# Side-chain replacements in a nanobody directed at 5-formyltetrahydrofolate cyclo-ligase

Target, 5-formyltetrahydrofolate cyclo-ligase from Acetobacter: MTHSRELPETTGRKRDARLLMKQRMELADASASEMICDRIHTLLRADSPVRIACVWPMPGEVDLRPLYGRLHKGGWQILLPETPPKGSPLLFRQWGPDSLMREGRFGTVYPDGPIDVPDLILVPMLAFDRRGYRLGYGGGYYDRTLASLPDARAIGYACSVQEVNDIPVGPFDVPLPVIVTEKENITPADGSVL

Starting binder, a nanobody (VHH): QVQLQESGGGLVQAGGSLRLSCAASGTTSGIIITGWYRQAPGKERELVASILLTGGAAYADSVKGRFTISRDNAKNTVYLQMNSLKPEDTAVYYCAVLYRDPDDDGEYYAYWGQGTQVTVSS

Predicted complex (target, then binder):
């Protein structure tokens, strides 16, 4: 985001923030990622394979990579995000088990495959509520991405410890239609999200 | 910019209790997570408990059932109630916040307190 003109104390604060996020996620159930993978796979069982945007986890984040291998074998085209300069939606690139991974912005990695457009998007989050609203990890990239792809289905995922009572909601925030945790699939009621 | 003031540390006998406080000042509306961390001599700093702005608390296994994290929104203060203290709880306890800056495209920053010593004697 902000580049080489930052003060050293600001760079250290950003590095520490990533550590704090990672450390909180480590309090999640050790089996949570596997259980979330299983629930998402089951949720998609009735669908024909399409292009699905997934996430390459940062350390400590929910790790869905075992799911990606299964979907790939099932004929799904896995896409992973490349983070562009701020203000833009995410770019998505084709991924397979043999893909080379390159370093991207903010410590992310992305595959060397061609750019593509997803039909379905897995959405990570820092926190969520039962109304389907979420707090993202920063940068606003998923908000812009979902807005730019209104026809794509969205499936949120998080550990159950990331649930809160109420996410602060702005006038333009849109709830996700489903959020999958290791304990349940949350599908907010249509009338209650208003 | 956020400033954190910790209090409540000290010396206590095993089995006793302490309540740590972390008072936040400055631009506190950007605080998303407040956590209590500890660092014992010769060990790495570890997260003990954290609480989201909107109420979700999480705990390290070593303290579940003994420690409780809570918020007082009116005072911009987060507490750590430590009960049934053990000698292995001896450490410097730090408060830290995860702050989201909406003006910097939602970038995240950490702010730390200076730490408060907790010593549990047997």
């Amino acid at each position: 985001m902000t580049h080489s003109r930052e003060l050293p104390e600001t760079t250290g604060r950003k590095r520490d923030a990533r550590l704090l996020m990672k450390q909180r996620m480590e309090l999640a159930d050790a089996s949570a990622s596997e259980m979330i993978c299983d629930r998402i796979h089951t949720l998609l069982r009735a669908d024909s394979p399409v292009r699905i945007a997934c996430v390459w986890p940062m350390p400590g984040e929910v790790d869905l990579r075992p799911l990606y291998g299964r979907l790939h074998k099932g004929g799904w085209q896995i896409l992973l995000p490349e983070t562009p300069p701020k203000g833009s939606p995410l770019l998505f690139r084709q991924w397979g088990p043999d893909s080379l991974m390159r370093e991207g912005r903010f410590g992310t990695v992305y595959p060397d495959g061609p750019i593509d457009v997803p039909d379905l998007i897995l959405v990570p989050m820092l926190a969520f509520d039962r109304r389907g609203y979420r707090l993202g990890y920063g940068g606003g990239y998923y908000d812009r991405t979902l807005a730019s792809l209104p026809d794509a289905r969205a499936i949120g995922y998080a550990c159950s410890v990331q649930e809160v009572n109420d996410i602060p909601v702005g006038p333009f925030d849109v709830p996700l239609p489903v959020i999958v945790t290791e304990k349940e699939n949350i599908t907010p009621a249509d009338g209650s999200v208003l | 910019q956020v400033q954190l003031q910790e209090s409540g540390g000290g010396l206590v006998q095993a089995g006793g209790s302490l309540r740590l406080s972390c008072a936040a000042s400055g631009t506190t509306s950007g605080i998303i997570i407040t956590g209590w961390y500890r660092q014992a001599p010769g060990k790495e700093r570890e997260l003990v408990a954290s609480i989201l702005l909107t109420g979700g608390a999480a705990y390290a296994d070593s303290v579940k059932g003994r420690f409780t994290i809570s918020r007082d929104n009116a005072k911009n203060t987060v507490y750590l109630q430590m009960n049934s203290l053990k000698p292995e709880d001896t450490a410097v306890y730090y408060c830290a916040v995860l702050y989201r800056d909406p003006d910097d495209d939602g970038e995240y920053y950490a702010y730390w307190g200076q730490g408060t010593q907790v010593t549990v004697s047997s």

The site combined a helical stretch of the target, from Thr10 to Leu27, with strand residues Leu126 and Leu135 and loops around Lys86, Tyr137 and Val164. The binder met it with all three CDRs and part of its framework. Numbering is sequential along each chain and follows no antibody scheme.

All structures and binding outcomes described here were computed, and none was measured. Each variant was made from the best design at that point, termed the baseline, and compared with it.

## I32L, T54V and A58L

Compared with the starting binder, the variant carrying I32L, T54V and A58L showed a large gain in predicted affinity and became the baseline. In CDR2, Ala58 had touched target Leu27, whereas Leu58 also reached Arg24 and Val161. Val54 kept threonine's contacts with target Val164 and Pro168 without placing a hydroxyl against them. In CDR1, Leu32 gave up target Leu135 and only grazed Leu126 and Tyr137. Better nonpolar packing is a plausible cause, although the replacements were not separated.

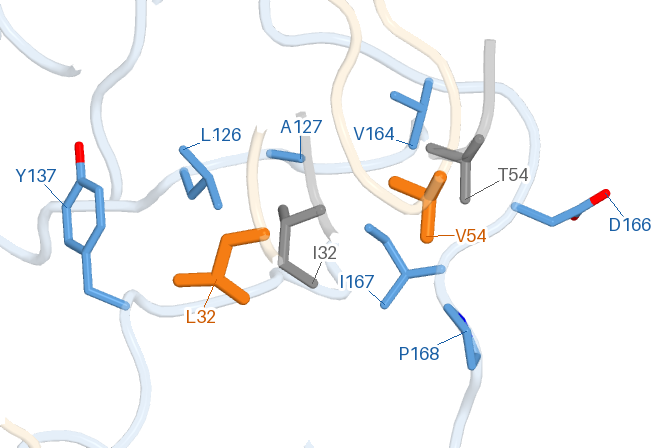
T54V and I32L near target Leu126, Tyr137, Val164 and Pro168, with old side chains gray, new ones orange and target residues blue. These views use one predicted model apiece and draw its polar contacts as dashes; some don't hold up in repeat predictions, and the text doesn't count them.

## S50R, Y59A and Y108V

The variant with S50R, Y59A and Y108V suffered a large predicted loss and could not be placed reliably on the target. In CDR2, Ser50 had hydrogen-bonded to target Arg24, and Tyr59 had brushed Leu27. In CDR3, Tyr108 had lain against target Met21 and bonded to the Tyr137 backbone. An arginine beside Arg24 may have been repelled, and valine cannot form side-chain hydrogen bonds.

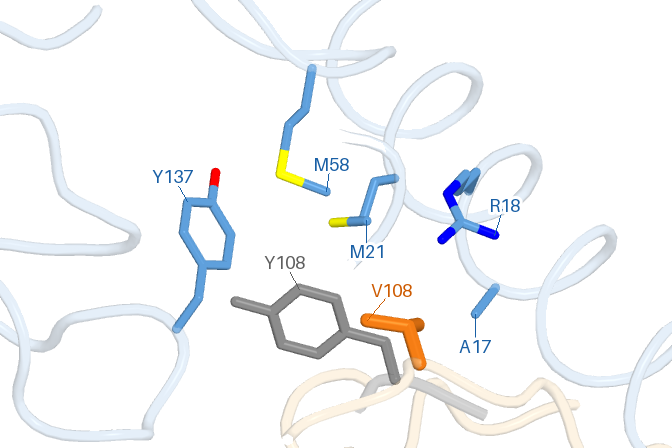
Y108V near target Met21 and Tyr137, with the variant laid onto the earlier pose.

## L58V

Swapping in L58V left a weaker predicted binder. Valine touched the same target residues as leucine, Arg24, Leu27 and Val161, but the hydrogen bond from framework Tyr37 to target Gln23 disappeared, as did the contact of binder Val54 with target Pro168. The shorter side chain probably filled this patch less well.

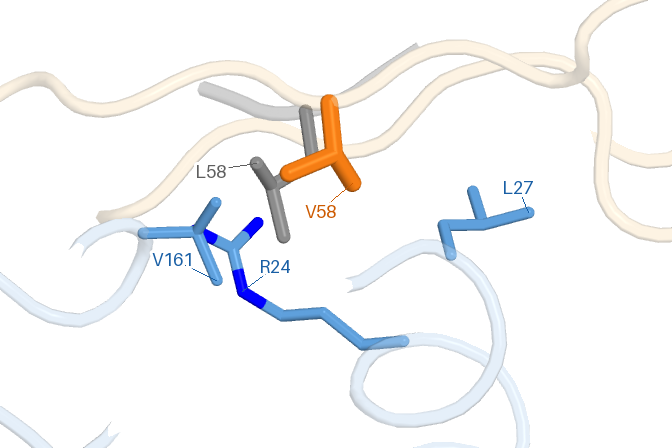
L58V beside target Arg24, Leu27 and Val161.

## L52Q

The predicted affinity conferred by L52Q about equalled that of the baseline, which was retained. Leu52 in CDR2 had rested on target Arg24 and Leu126. In a shifted pose, glutamine instead bonded to the backbone of target Glu163 and Asn165, while binder Tyr37 and Ser50 each gave up hydrogen bonding, to target Gln23 and through the backbone to Arg24 respectively. Gains and losses apparently cancelled.

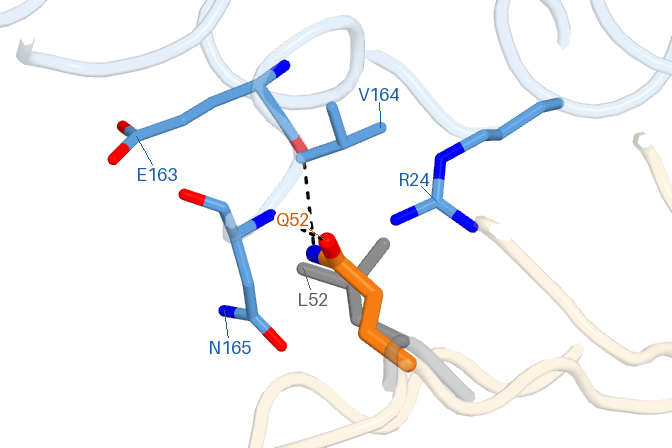
L52Q near target Arg24, Glu163 and Asn165, with the old binder laid onto the new pose.

## I33R, R100W and D105S

Together, I33R, R100W and D105S were expected to lower affinity sharply, and no dependable pose emerged. Ile33 in CDR1 had packed against target Arg24 and Leu126, a setting likely to disfavor another positive charge. In CDR3, Arg100 had touched target Gly138, and Asp105 had formed a salt bridge with target Arg105 that serine could not preserve. Any of these changes may have contributed.

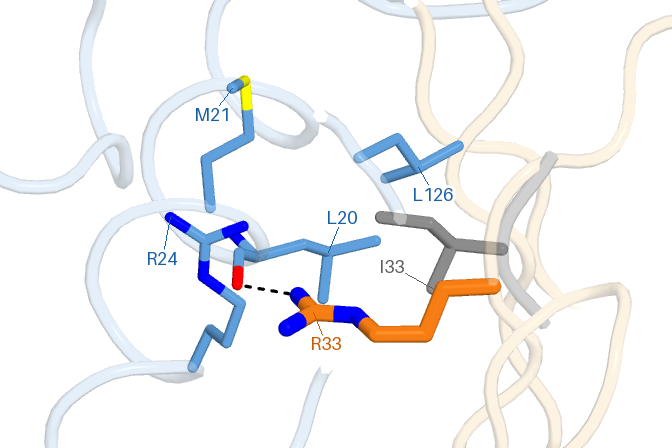
I33R among target Leu20, Met21, Arg24 and Leu126.

## L32Y, D104P and Y108R

When L32Y, D104P and Y108R were made, the binder was predicted to bind about equally well, and the baseline stood. Tyr32 packed against target Met21 and Leu126, and Pro104 in CDR3 against Lys86, where their predecessors had made only glancing contacts. Arg108 lost tyrosine's packing but kept the hydrogen bond to the target Tyr137 backbone, suggesting that the ring was dispensable, at least in this combination.

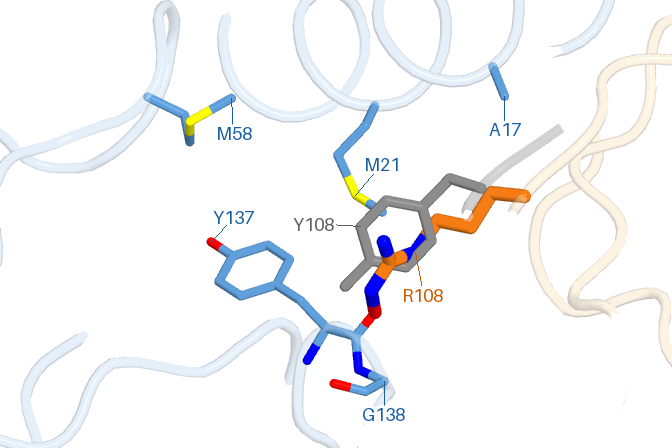
Y108R near target Met21, Tyr137 and Gly138.

## V54T, L58V and P102E

Relative to the baseline, the binder carrying V54T, L58V and P102E showed a large loss of predicted affinity. The pose shifted, and Thr54 touched target Asn165 in place of Val164 and Pro168. Val58 kept leucine's partners, while Glu102 in CDR3 made no lasting contact where proline had formed a backbone hydrogen bond with target Lys86. The loss exceeded that of L58V alone, implicating the other replacements or their combination.

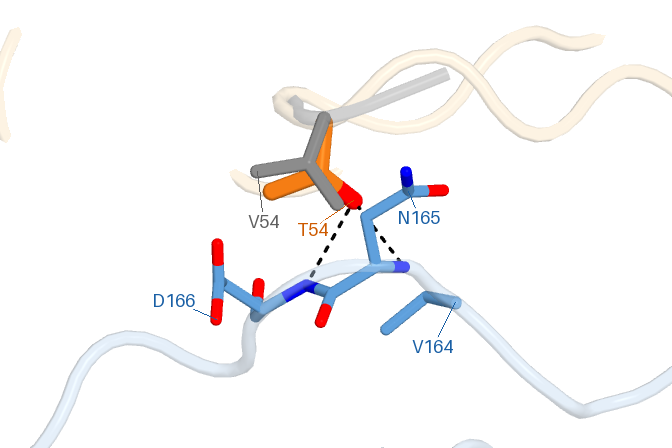
V54T near target Val164, Asn165 and Asp166, with the old binder laid onto the new pose.

## P102E

The P102E variant gave a predicted gain in affinity and became the baseline. Glutamate preserved the backbone hydrogen bond to target Lys86 and added a salt bridge to the same lysine, while binder Tyr108 gained contact with target Phe106. Charge complementarity probably helped. This result also cast suspicion on the CDR2 replacements in the preceding variant.

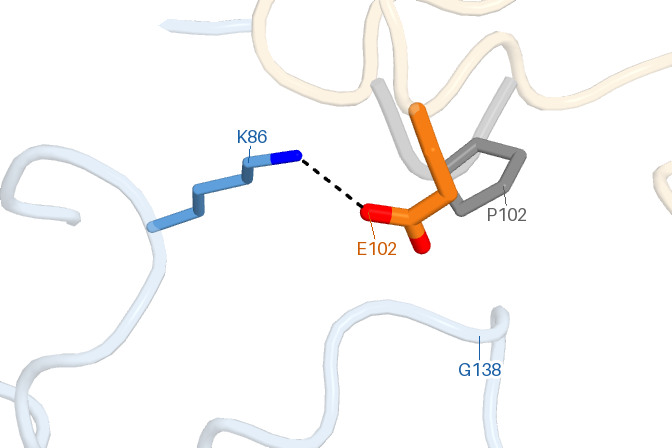
P102E near target Lys86 and Gly138.

## G56L, L58K and Y59P

Introducing G56L, L58K and Y59P left a far weaker predicted binder, with no trustworthy pose. In CDR2, the Gly56 backbone had bonded to target Arg24, Leu58 had covered Arg24, Leu27 and Val161, and Tyr59 had lightly touched Leu27. Added bulk at 56, a positive charge near Arg24 and the backbone restriction of proline were all possible causes.

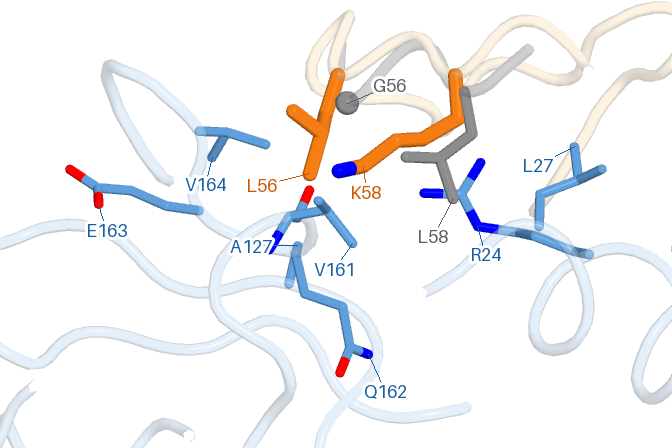
L58K and G56L near target Arg24, Leu27 and Val161, with the variant laid onto the earlier pose.

## L53P, R100D and Y108Q

The predicted affinity conferred by L53P, R100D and Y108Q exceeded that of the baseline, and all three were carried forward. Position 53 in CDR2 made no persistent target contact as either leucine or proline. Asp100 stayed against target Gly138 and bonded to the Gly139 backbone, whereas arginine had bonded to that of Gly138. Gln108 shed tyrosine's packing on target Met21, Phe106 and Tyr137 but kept the bond to the Tyr137 backbone.

Elsewhere, binder Leu32 settled against target Leu126 and Leu135, and Ile33 reached target Met21, although the Glu102 salt bridge was lost. Smaller polar side chains in CDR3 may have let CDR1 pack more closely, but no single replacement could be credited.

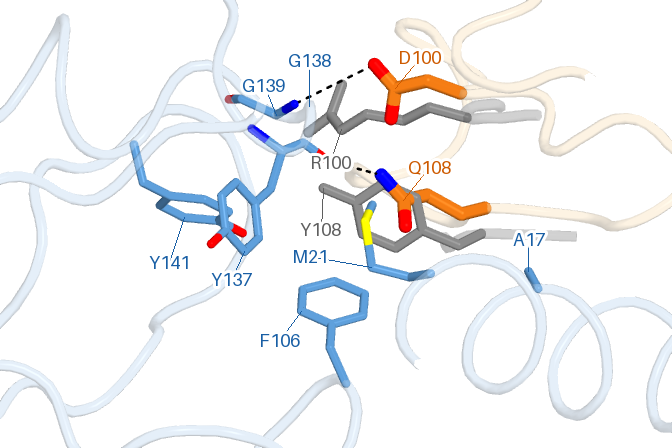
Y108Q and R100D near target Met21, Tyr137, Gly138 and Gly139.

## V54T, D100R and Q108L

The combination of V54T, D100R and Q108L was expected to lower affinity greatly. The pose moved, and Thr54 again left the nonpolar target patch for Asn165. Arg100 went from the target's Gly138 and Gly139 to Leu135 and Pro168, while Leu108 lay against Leu126 and Leu135 without the bond to Tyr137. Earlier baselines had accommodated Arg100, so lost anchoring at 54 or 108 seemed the likelier cause.

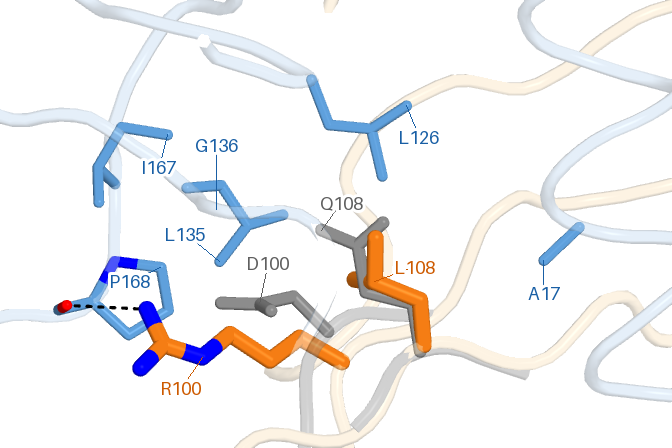
Q108L and D100R near target Leu126, Leu135 and Pro168, with the old binder laid onto the new pose.

## L52W, D100S and Y109I

With L52W, D100S and Y109I in place, the binder was predicted to bind far worse, and its position was unresolved. Leu52 had fitted against target Arg24, Leu126 and Leu135, where tryptophan may have been too large. Serine removed the carboxylate beside target Gly139, and isoleucine replaced a CDR3 ring that had spanned target Thr10, Arg13 and Lys14.

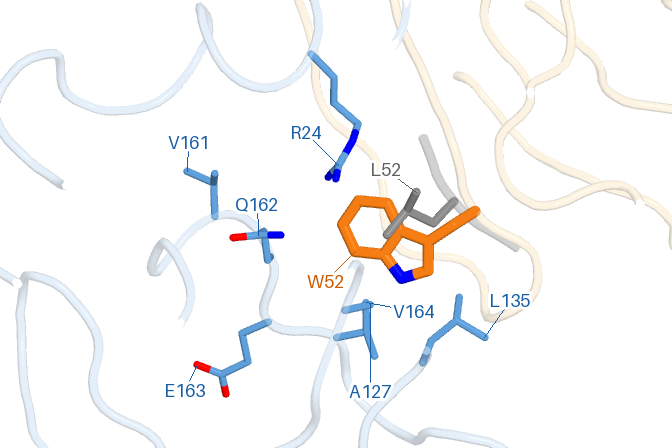
L52W near target Arg24, Leu135 and Val164.

## L32T, L58Y and D100Y

Against the baseline, the binder carrying L32T, L58Y and D100Y showed a large loss of predicted affinity and had no reliable pose. Threonine offered less nonpolar surface than Leu32 had presented to target Leu126, Leu135 and Tyr137. The tyrosines may have crowded the sites of Leu58, by target Leu27 and Val161, and Asp100, by target Gly138 and Gly139.

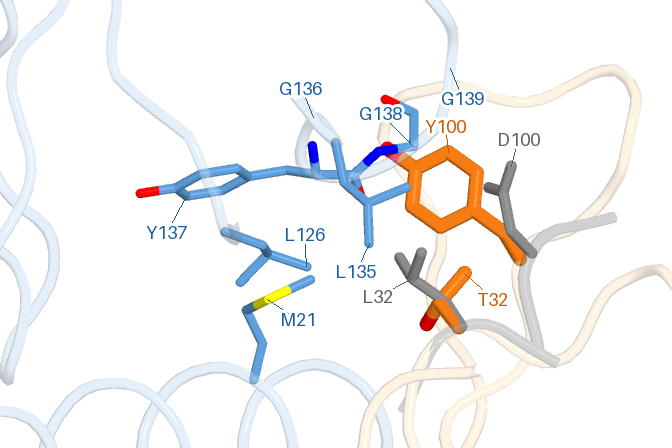
L32T and D100Y near target Leu126, Leu135, Tyr137 and Gly139, with the variant laid onto the earlier pose.

## L58V

The L58V variant, made on the newer baseline, gave a predicted loss of affinity. Valine still touched target Arg24 and Leu27 but no longer reached Val161. Agreement across two backgrounds supported the inference that leucine's extra length mattered here.

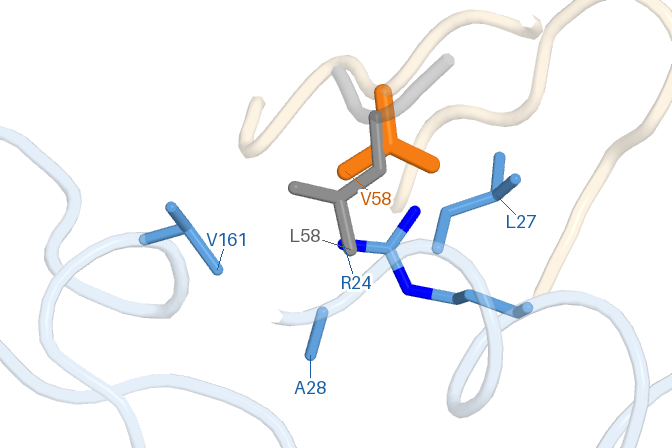
L58V beside target Arg24, Leu27, Ala28 and Val161.

## I33L, L52Y and G55L

Swapping in I33L, L52Y and G55L produced a much weaker predicted binder that could not be positioned with confidence. Ile33 had packed against target Met21, Arg24 and Leu126, with Leu52 sharing the last two, and Gly55 in CDR2 had skimmed target Val164. Altered branching at 33 or added bulk at 52 and 55 may have disturbed this fit.

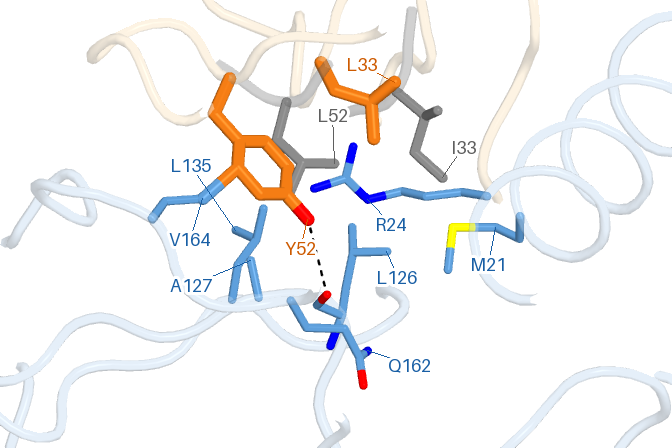
L52Y and I33L near target Met21, Arg24, Leu126 and Leu135.

## V54T, D100V and D105G

The predicted affinity conferred by V54T, D100V and D105G trailed far behind that of the baseline. Thr54 kept target Ile167 and Pro168 but lost Val164. Val100 touched target Tyr137 and lacked the bond to Gly139, while Gly105 lost both the salt bridge to target Arg105 and the bond to the Lys86 backbone. Removing these polar anchors probably compounded poorer packing at 54.

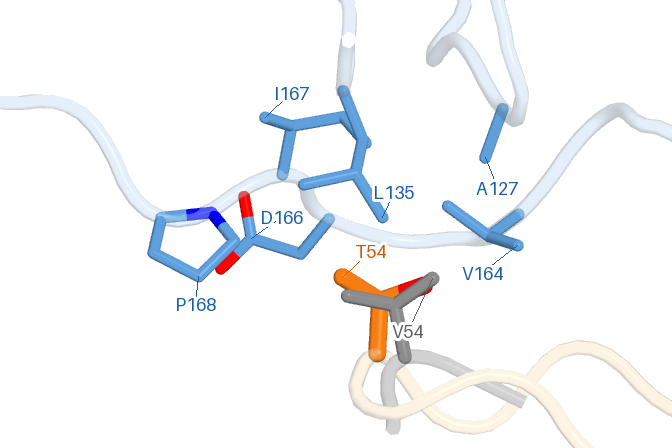
V54T near target Val164, Ile167 and Pro168.

## G55P

G55P was expected to lower affinity greatly. Like glycine, proline only skimmed target Val164, and it also grazed Asp166; elsewhere, binder Leu32 lost contact with target Leu135. These small changes did not explain the size of the loss. CDR2 may need a backbone conformation that glycine permits and proline does not.

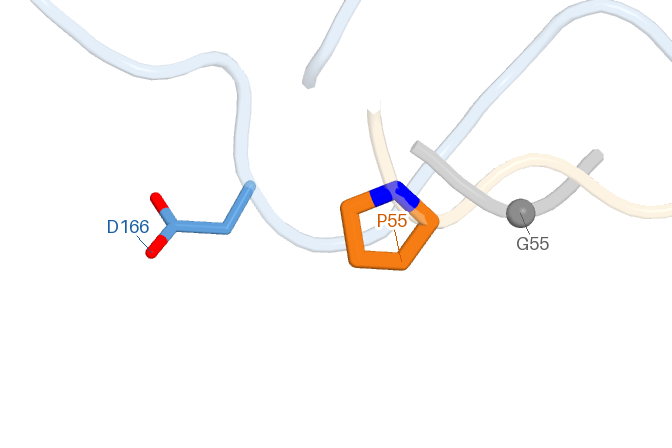
G55P beside target Asp166.

## The resulting design

The best design overall carried I32L, L53P, T54V, A58L, R100D, P102E and Y108Q. Its predicted affinity was far above that of the starting binder, and its interface was modelled with confidence.

Final sequence: QVQLQESGGGLVQAGGSLRLSCAASGTTSGILITGWYRQAPGKERELVASILPVGGALYADSVKGRFTISRDNAKNTVYLQMNSLKPEDTAVYYCAVLYDDEDDDGEQYAYWGQGTQVTVSS

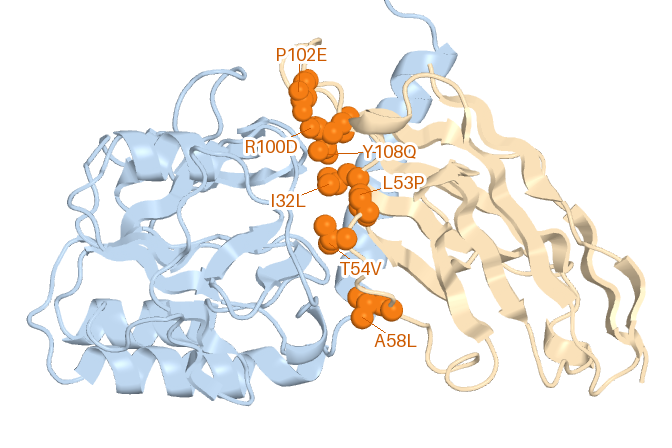
The final complex, with the target pale blue, the binder pale orange and side chains that differ from the start shown as orange spheres.

## What the predictions favor

The predictions favored medium-sized nonpolar side chains in CDR1 and CDR2: Leu32, Ile33 and Leu52 around target Leu126, Val54 against target Val164, Ile167 and Pro168, and Leu58 against target Leu27 and Val161. Glutamine at 52 and, in combination, tyrosine at 32 were tolerated. Binder Ser50 and Gly56 supplied hydrogen bonds to target Arg24.

In CDR3, they favored acidic residues at 102 and 105, near target Lys86 and Arg105, and polar groups at 100 and 108 able to bond to the target backbone from Tyr137 to Gly139. Binder Tyr37, Leu47, Leu98, Glu107, Ala110, Tyr111 and Trp112 held the target's helical stretch but were never varied, and Tyr109 was changed only in combination.

The clearest things to avoid were valine at 58 and proline at 55, each tested alone. Threonine at 54, positive charges near target Arg24, aromatic rings at 52 or 58, and aliphatic residues at 108 also accompanied large predicted losses, but always alongside other replacements.